# Varying a nanobody against an XRE family transcriptional regulator

The target, an XRE family transcriptional regulator: MESAALTPFGKEIKKRLIDINHTQAWLIEQVASVTGLYFDRSYMCKIQTGQLATPKIVQAIREILDLPEQAQDTTQPVQ

The starting binder, a 124-residue nanobody: QVQLQESGGGLVQPGSSLRLSCAASGFDIDKKIMHWVRQAPGKGPEWVSSIMAGIGTTNYATSVKGRFSISRDNPSKTLYLQMNSLRPEDSAVYYCARNGAQGIPMALENPAYRGQGTQVTVSS

Predicted starting complex, target first:
Amino acid sequence: MESAALTPFGKEIKKRLIDINHTQAWLIEQVASVTGLYFDRSYMCKIQTGQLATPKIVQAIREILDLPEQAQDTTQPVQ
Amino acid sequence: QVQLQESGGGLVQPGSSLRLSCAASGFDIDKKIMHWVRQAPGKGPEWVSSIMAGIGTTNYATSVKGRFSISRDNPSKTLYLQMNSLRPEDSAVYYCARNGAQGIPMALENPAYRGQGTQVTVSS
């Protein structure tokens, strides 16, 4: 399977794992434990490259890693 | 600030049921992953169950699956653990915990993320 470019979310996951000194394997286990869903390295790769954006998985990752919401730097929505 | 307080523990016989409660203040329990974690004397913490934010997807450790049930009541800010068919090996101090960066099962490491615990003792 060819590598695809990381999204900003994918990059943030990698950076946060380094900051908290945990591996991708650890995160995969945390997500599977919390959600009860099948989750593996291939699925994680698809999430990090934007090929999948399953809401329950994305939410679990954000909560486990304590990542901020992806609210953009746009301070005012267009009315 | 965030505060958690467990209750409902006690001394019971094998096969009994208990319902643990965890009163939360300072945050909305439906907006954070919540855990039950237990610690027996001389052992490390053991993850028991989790409930996700929002819809509230639940999961359980294999050792308790089918016997324990996690739930919450968002208006009263209370987390529950229904424990059925209790066994002596379930004896432990039970903590409710808000998820932290240390992950499962080490959520107990920071007291700001957990309560003081409630003792469950299952003995004949």

Residues are numbered sequentially along each chain, not by an antibody scheme. All structures and binding effects described here were computed rather than measured.

The starting nanobody sat across two largely helical stretches of the target. On one, binder Trp47 and Asn59 met target Ser33, and the backbone of binder Ile104 hydrogen-bonded to target Gln30. On the other, binder Thr57 rested on target Lys56, and binder Asn99 bonded to the backbone of target Glu63. Binder Ile33 and Met52 bridged the two stretches, both touching target Val34.

Each mutant was made from the best design so far, the incumbent, and compared with it.

## I104V

Given I104V, the mutant was expected to fall short of the incumbent in binding the target. Ile104, in the binder's CDR3 loop, had held target Gln30 through its backbone. Valine is only one carbon smaller, yet the mutant could not be placed reliably on the target, a result the backbone bond alone does not explain.

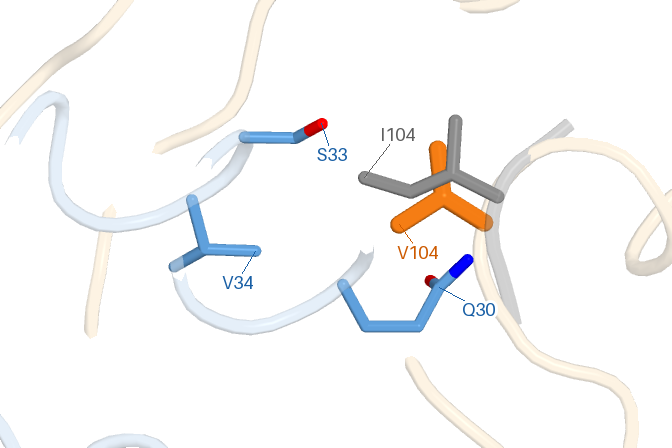
I104V near target Gln30, Ser33 and Val34, with the old side chain in gray, the new one in orange and target residues in blue. Throughout, dashed lines are the polar contacts of just the one model drawn; the description keeps to bonds found in a majority of the models.

## N59Y

In the N59Y mutant, the predicted interaction was weakened. Asn59 in CDR2 had hydrogen-bonded to the backbone of target Ser33 and nestled against Ser33 and Gly36. No dependable pose emerged with tyrosine, whose ring may be unable to stand in for a small amide so near the target's main chain.

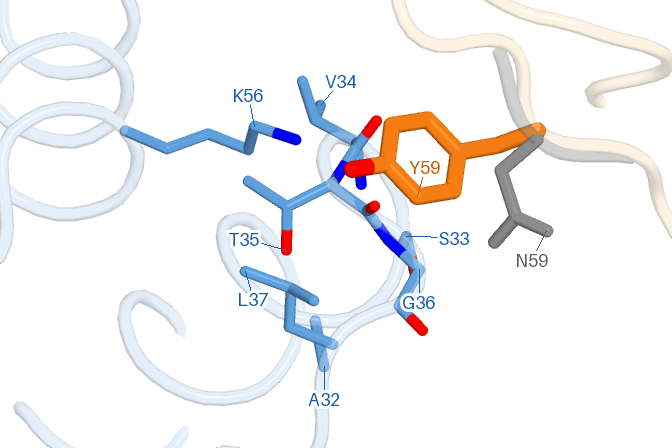
N59Y laid onto the earlier pose, beside target Ala32 through Leu37 and Lys56.

## I104N

With I104N, binding was expected to diminish. Asparagine is polar but offers the same backbone groups with which isoleucine had reached target Gln30. The mutant's placement was nonetheless uncertain, suggesting that the side chain mattered indirectly, perhaps by shaping CDR3.

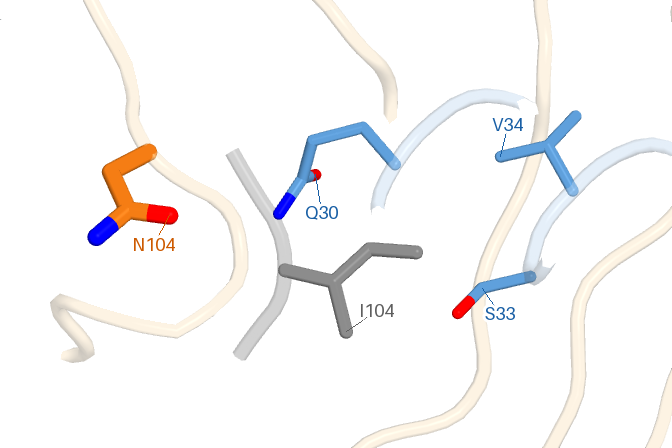
I104N laid onto the earlier pose, near target Gln30, Ser33 and Val34.

## T57V, N59D and I104R

The mutant combining T57V, N59D and I104R performed worse than the incumbent in the predictions. The original residues had contacted target Lys56, Ser33 and Gln30, respectively. The changes removed a hydroxyl, replaced a hydrogen-bond donor with a negative charge and added a long cation. With no trustworthy pose, the blame could not be divided among them.

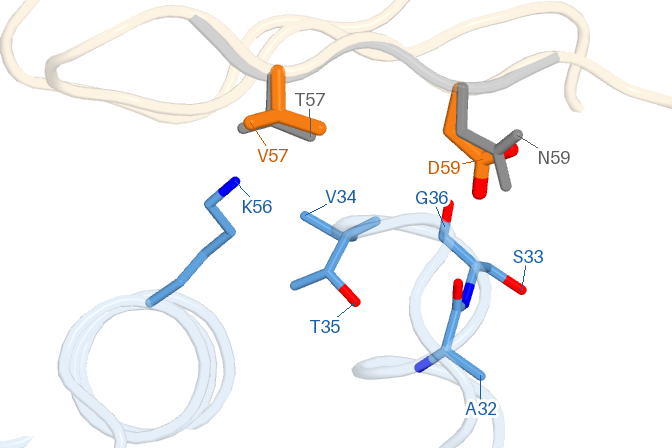
N59D and T57V laid onto the earlier pose, with target Ala32 through Gly36 and Lys56.

## N99M

N99M was predicted to weaken binding. Asn99 in CDR3 had hydrogen-bonded to the backbone of target Glu63. Methionine's side chain cannot donate such a bond, a plausible reason for the loss, though the complex was too uncertain to show new contacts.

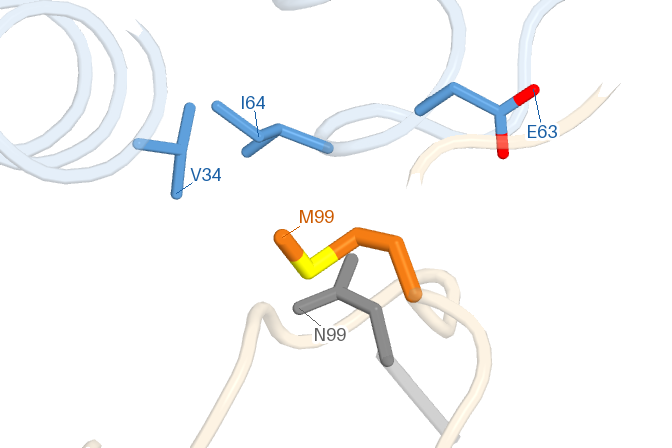
N99M beside target Val34, Glu63 and Ile64.

## G103Q

Given G103Q, the nanobody was expected to bind less well than the incumbent. Gly103 in CDR3 had only grazed target Trp26 and Gln30, and the mutant had no well-defined placement. Glycine permits turns that other residues resist, so its value may have lain in the shape of the loop.

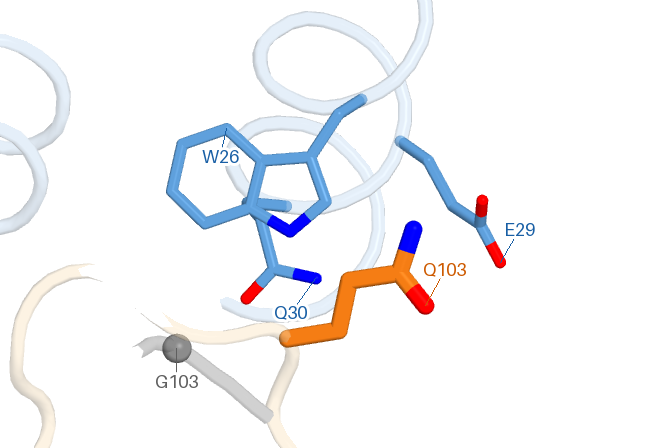
G103Q beside target Trp26, Glu29 and Gln30.

## I104L

In the I104L mutant, the modelled interaction was weaker. Leucine keeps isoleucine's size and hydrophobicity and only moves the branch point. Even so, no reliable pose remained in which to check the bond to target Gln30. Hydrophobic bulk alone was apparently not enough here.

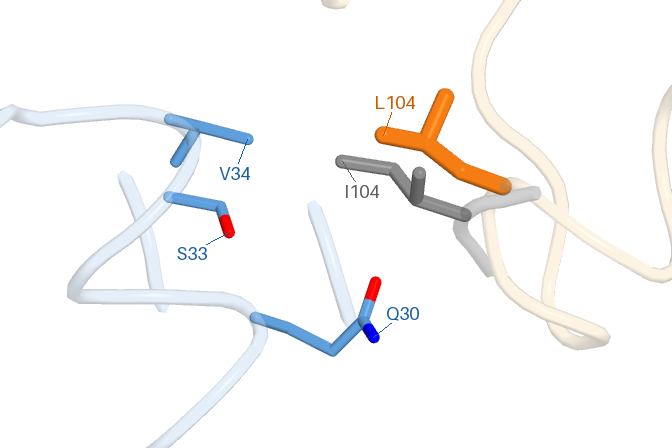
I104L near target Gln30, Ser33 and Val34.

## I33E, N99G and G103L

With I33E, N99G and G103L together, expected binding diminished, and the pose was unresolved. Ile33 in CDR1 had lain against target Val34 and Glu63, where glutamate would meet a hydrophobic group and a like charge. The binder also lost the amide at 99 that bonded to target Glu63, and the glycine at 103. Any of these could have hurt.

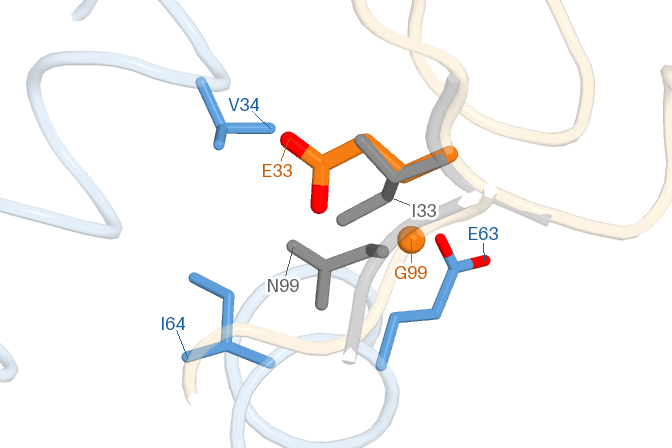
I33E and N99G laid onto the earlier pose, with target Val34, Glu63 and Ile64.

## K31N, G103S and I104A

The K31N, G103S and I104A mutant was computed to perform worse than the incumbent. Lys31 in CDR1 had made no consistent contact, while the two CDR3 residues had bordered target Gln30. The mutant gave no convincing pose. Earlier single changes cast suspicion on 103 and 104, but none of these three was tested alone. The starting design remained the incumbent.

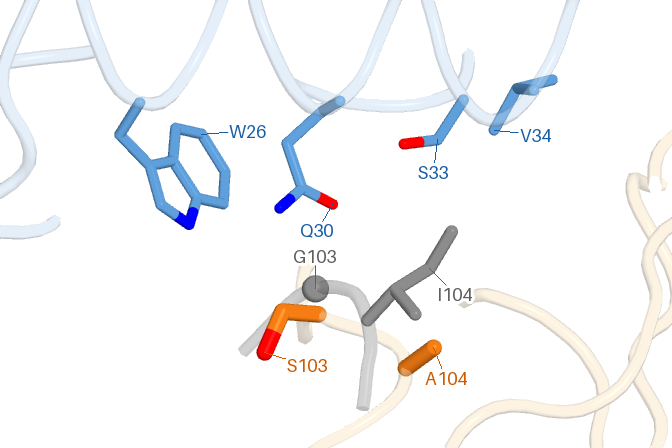
G103S and I104A laid onto the earlier pose, near target Trp26, Gln30, Ser33 and Val34.

## G54A

G54A was predicted to strengthen binding greatly. Gly54 in CDR2 had lacked a steady partner, whereas alanine packed against target Gln59 and made a backbone hydrogen bond to target Glu63. Its neighbours joined in, with binder Met52 reaching target Glu63 and binder Ile55 meeting target Lys56.

A methyl group both adds surface and restricts the backbone, so it may have settled CDR2 into a shape that fitted the helix. This mutant became the incumbent.

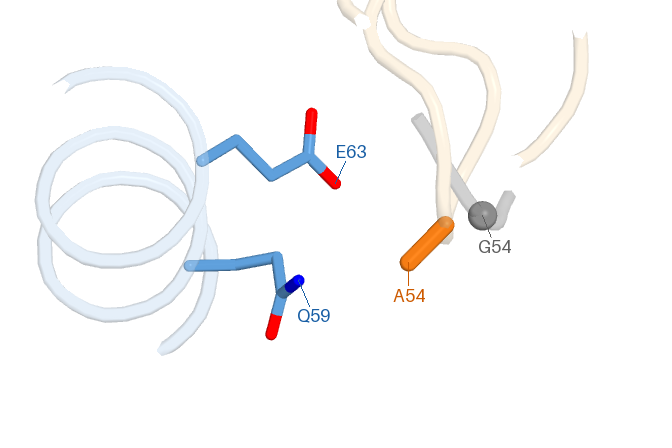
G54A with target Gln59 and Glu63, the old binder laid onto the new pose.

## T57W

Given T57W, the mutant was expected to trail the new incumbent in binding. Thr57 in CDR2 had been brushing target Thr35 and Lys56. Tryptophan pressed more fully against Lys56, but binder Ile55 lost its own contact with that lysine. The large ring seems to have gained its place at a neighbour's expense.

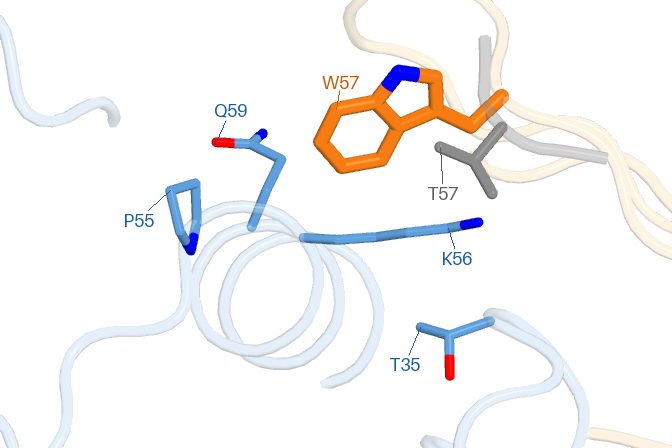
T57W among target Thr35, Pro55, Lys56 and Gln59.

## G103Y

In the G103Y mutant, the predicted interaction was sharply weakened. Despite its size, tyrosine only skimmed target Trp26 and Gln30, as glycine had, and the backbone bond from binder Ile104 to target Gln30 disappeared. Together with G103Q, this suggested that a sizeable side chain here disturbed the loop and brought little in return.

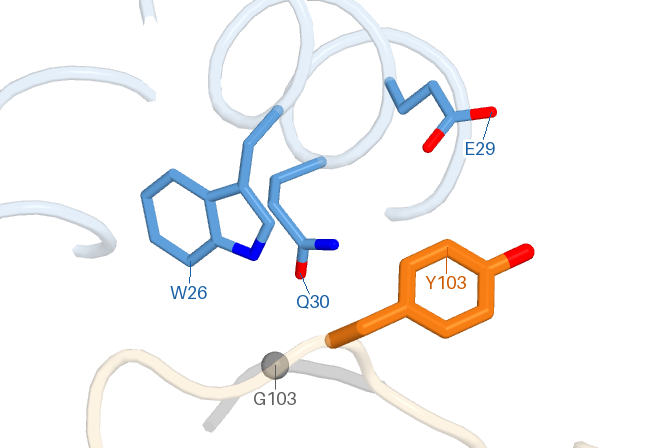
G103Y beside target Trp26, Glu29 and Gln30.

## I33L

With I33L, binding was expected to improve. In the incumbent, Ile33 packed against target Val34, Glu63 and Ile64, and leucine kept the same partners. The contacts therefore do not explain the gain, although leucine's branching may fit this largely hydrophobic patch better. The change was carried forward alongside G54A.

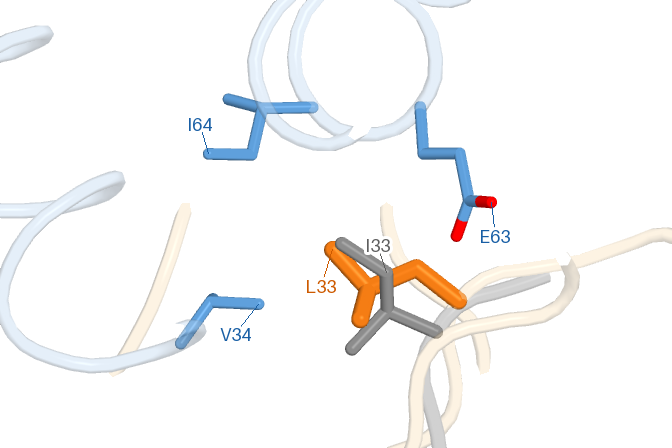
I33L against target Val34, Glu63 and Ile64.

## N99S

The N99S mutant fared worse than the incumbent in the calculations. Asn99 had by now been bonding to the backbone of target Ile64, and the shorter serine scarcely reached Glu63 or Ile64.

The pose shifted as well. Binder Ala101 gained a backbone bond to target Asp66 but lost its contacts with target Ile20 and His22, and binder Ile104 let go of target Gln30. Considered with N99M, the position appeared to need both asparagine's polarity and its reach.

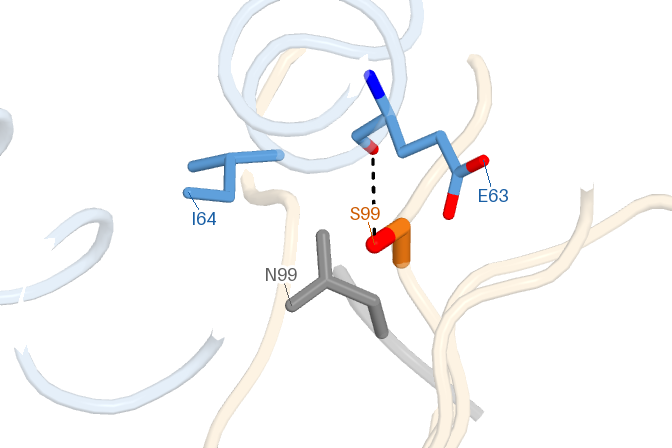
N99S beside target Glu63 and Ile64.

## I104R

I104R, this time as a single change, was predicted to weaken binding severely. Arginine lost the backbone bond to target Gln30 and found no lasting contact of its own. Binder Pro105 gained packing against target Trp26, but binder Asn59 came away from target Thr35, and binder Ala101 from target Ile20 and His22. Such scattered losses fitted the idea that isoleucine helped organize CDR3.

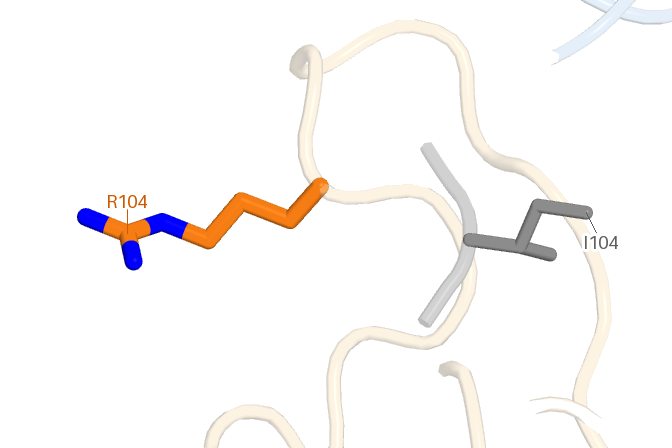
I104R with the old binder laid onto the new pose and no target residue close enough to draw.

## K32R, I55D and A101P

Given K32R, I55D and A101P, the mutant was expected to surpass the incumbent in binding the target. In CDR1, Arg32 kept the salt bridge that lysine had made with target Asp66. In CDR2, Ile55 had no steady contact in the incumbent, while Asp55 lightly touched target Lys56, and binder Thr57 switched from packing against that lysine to hydrogen-bonding with it. In CDR3, Pro101 retained alanine's packing on target Ile20 and its backbone bond to target His22.

An acid near a lysine could be favorable, proline could stiffen the loop, and arginine could pair better with a carboxylate. No mutant separated these possibilities, and all three changes were kept.

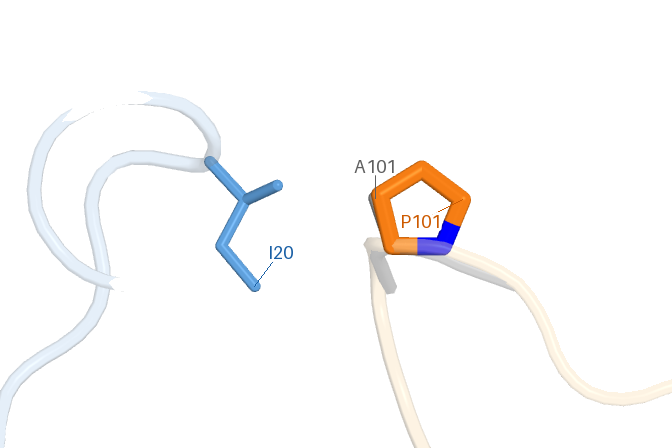
A101P beside target Ile20.

## The final design

The best design overall carried K32R, I33L, G54A, I55D and A101P. It was predicted to bind far better than the start, with a confidently modelled interface.

Its sequence: QVQLQESGGGLVQPGSSLRLSCAASGFDIDKRLMHWVRQAPGKGPEWVSSIMAADGTTNYATSVKGRFSISRDNPSKTLYLQMNSLRPEDSAVYYCARNGPQGIPMALENPAYRGQGTQVTVSS

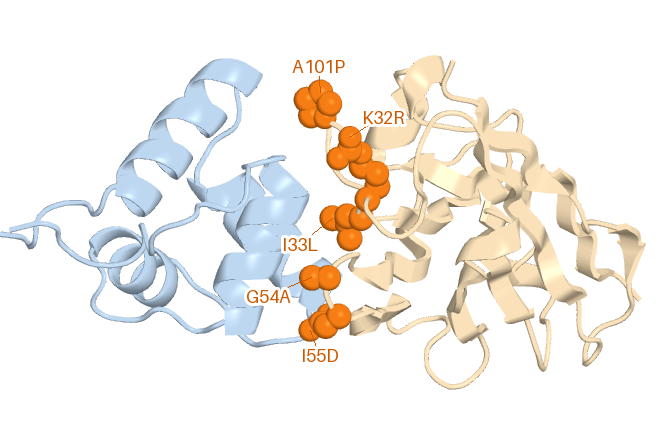
The whole final complex, with the target in pale blue, the binder in pale orange and side chains that differ from the start as orange spheres.

## What this target wants from a binder

The predictions favored a closely fitted hydrophobic center, with binder Leu33 and Met52 covering target Val34 and the helix face from Gln59 to Ile64. Beside them, binder Ala53 and Ala54 offered backbone hydrogen bonds to target Glu63. Alanine in place of glycine at 54 gave the largest predicted gain.

Around that center, the preferred design used asparagines at 59 and 99 to bond to the backbone of target Ser33 and Ile64, with framework Trp47 also resting on Ser33. It set a positive side chain at 32 against target Asp66, small polar or acidic ones at 57 and 55 near target Lys56, and a compact nonpolar one at 101 against target Ile20. Arg32, Asp55 and Pro101 were supported only as a group.

The predictions argued against bulky aromatics at binder positions 57, 59 and 103, and against giving up either interface asparagine. They also favored leaving Gly103 and Ile104 alone. That pair made little direct contact with the target, yet every mutant that altered it ranked lower, even with a substitute as similar as valine or leucine at 104.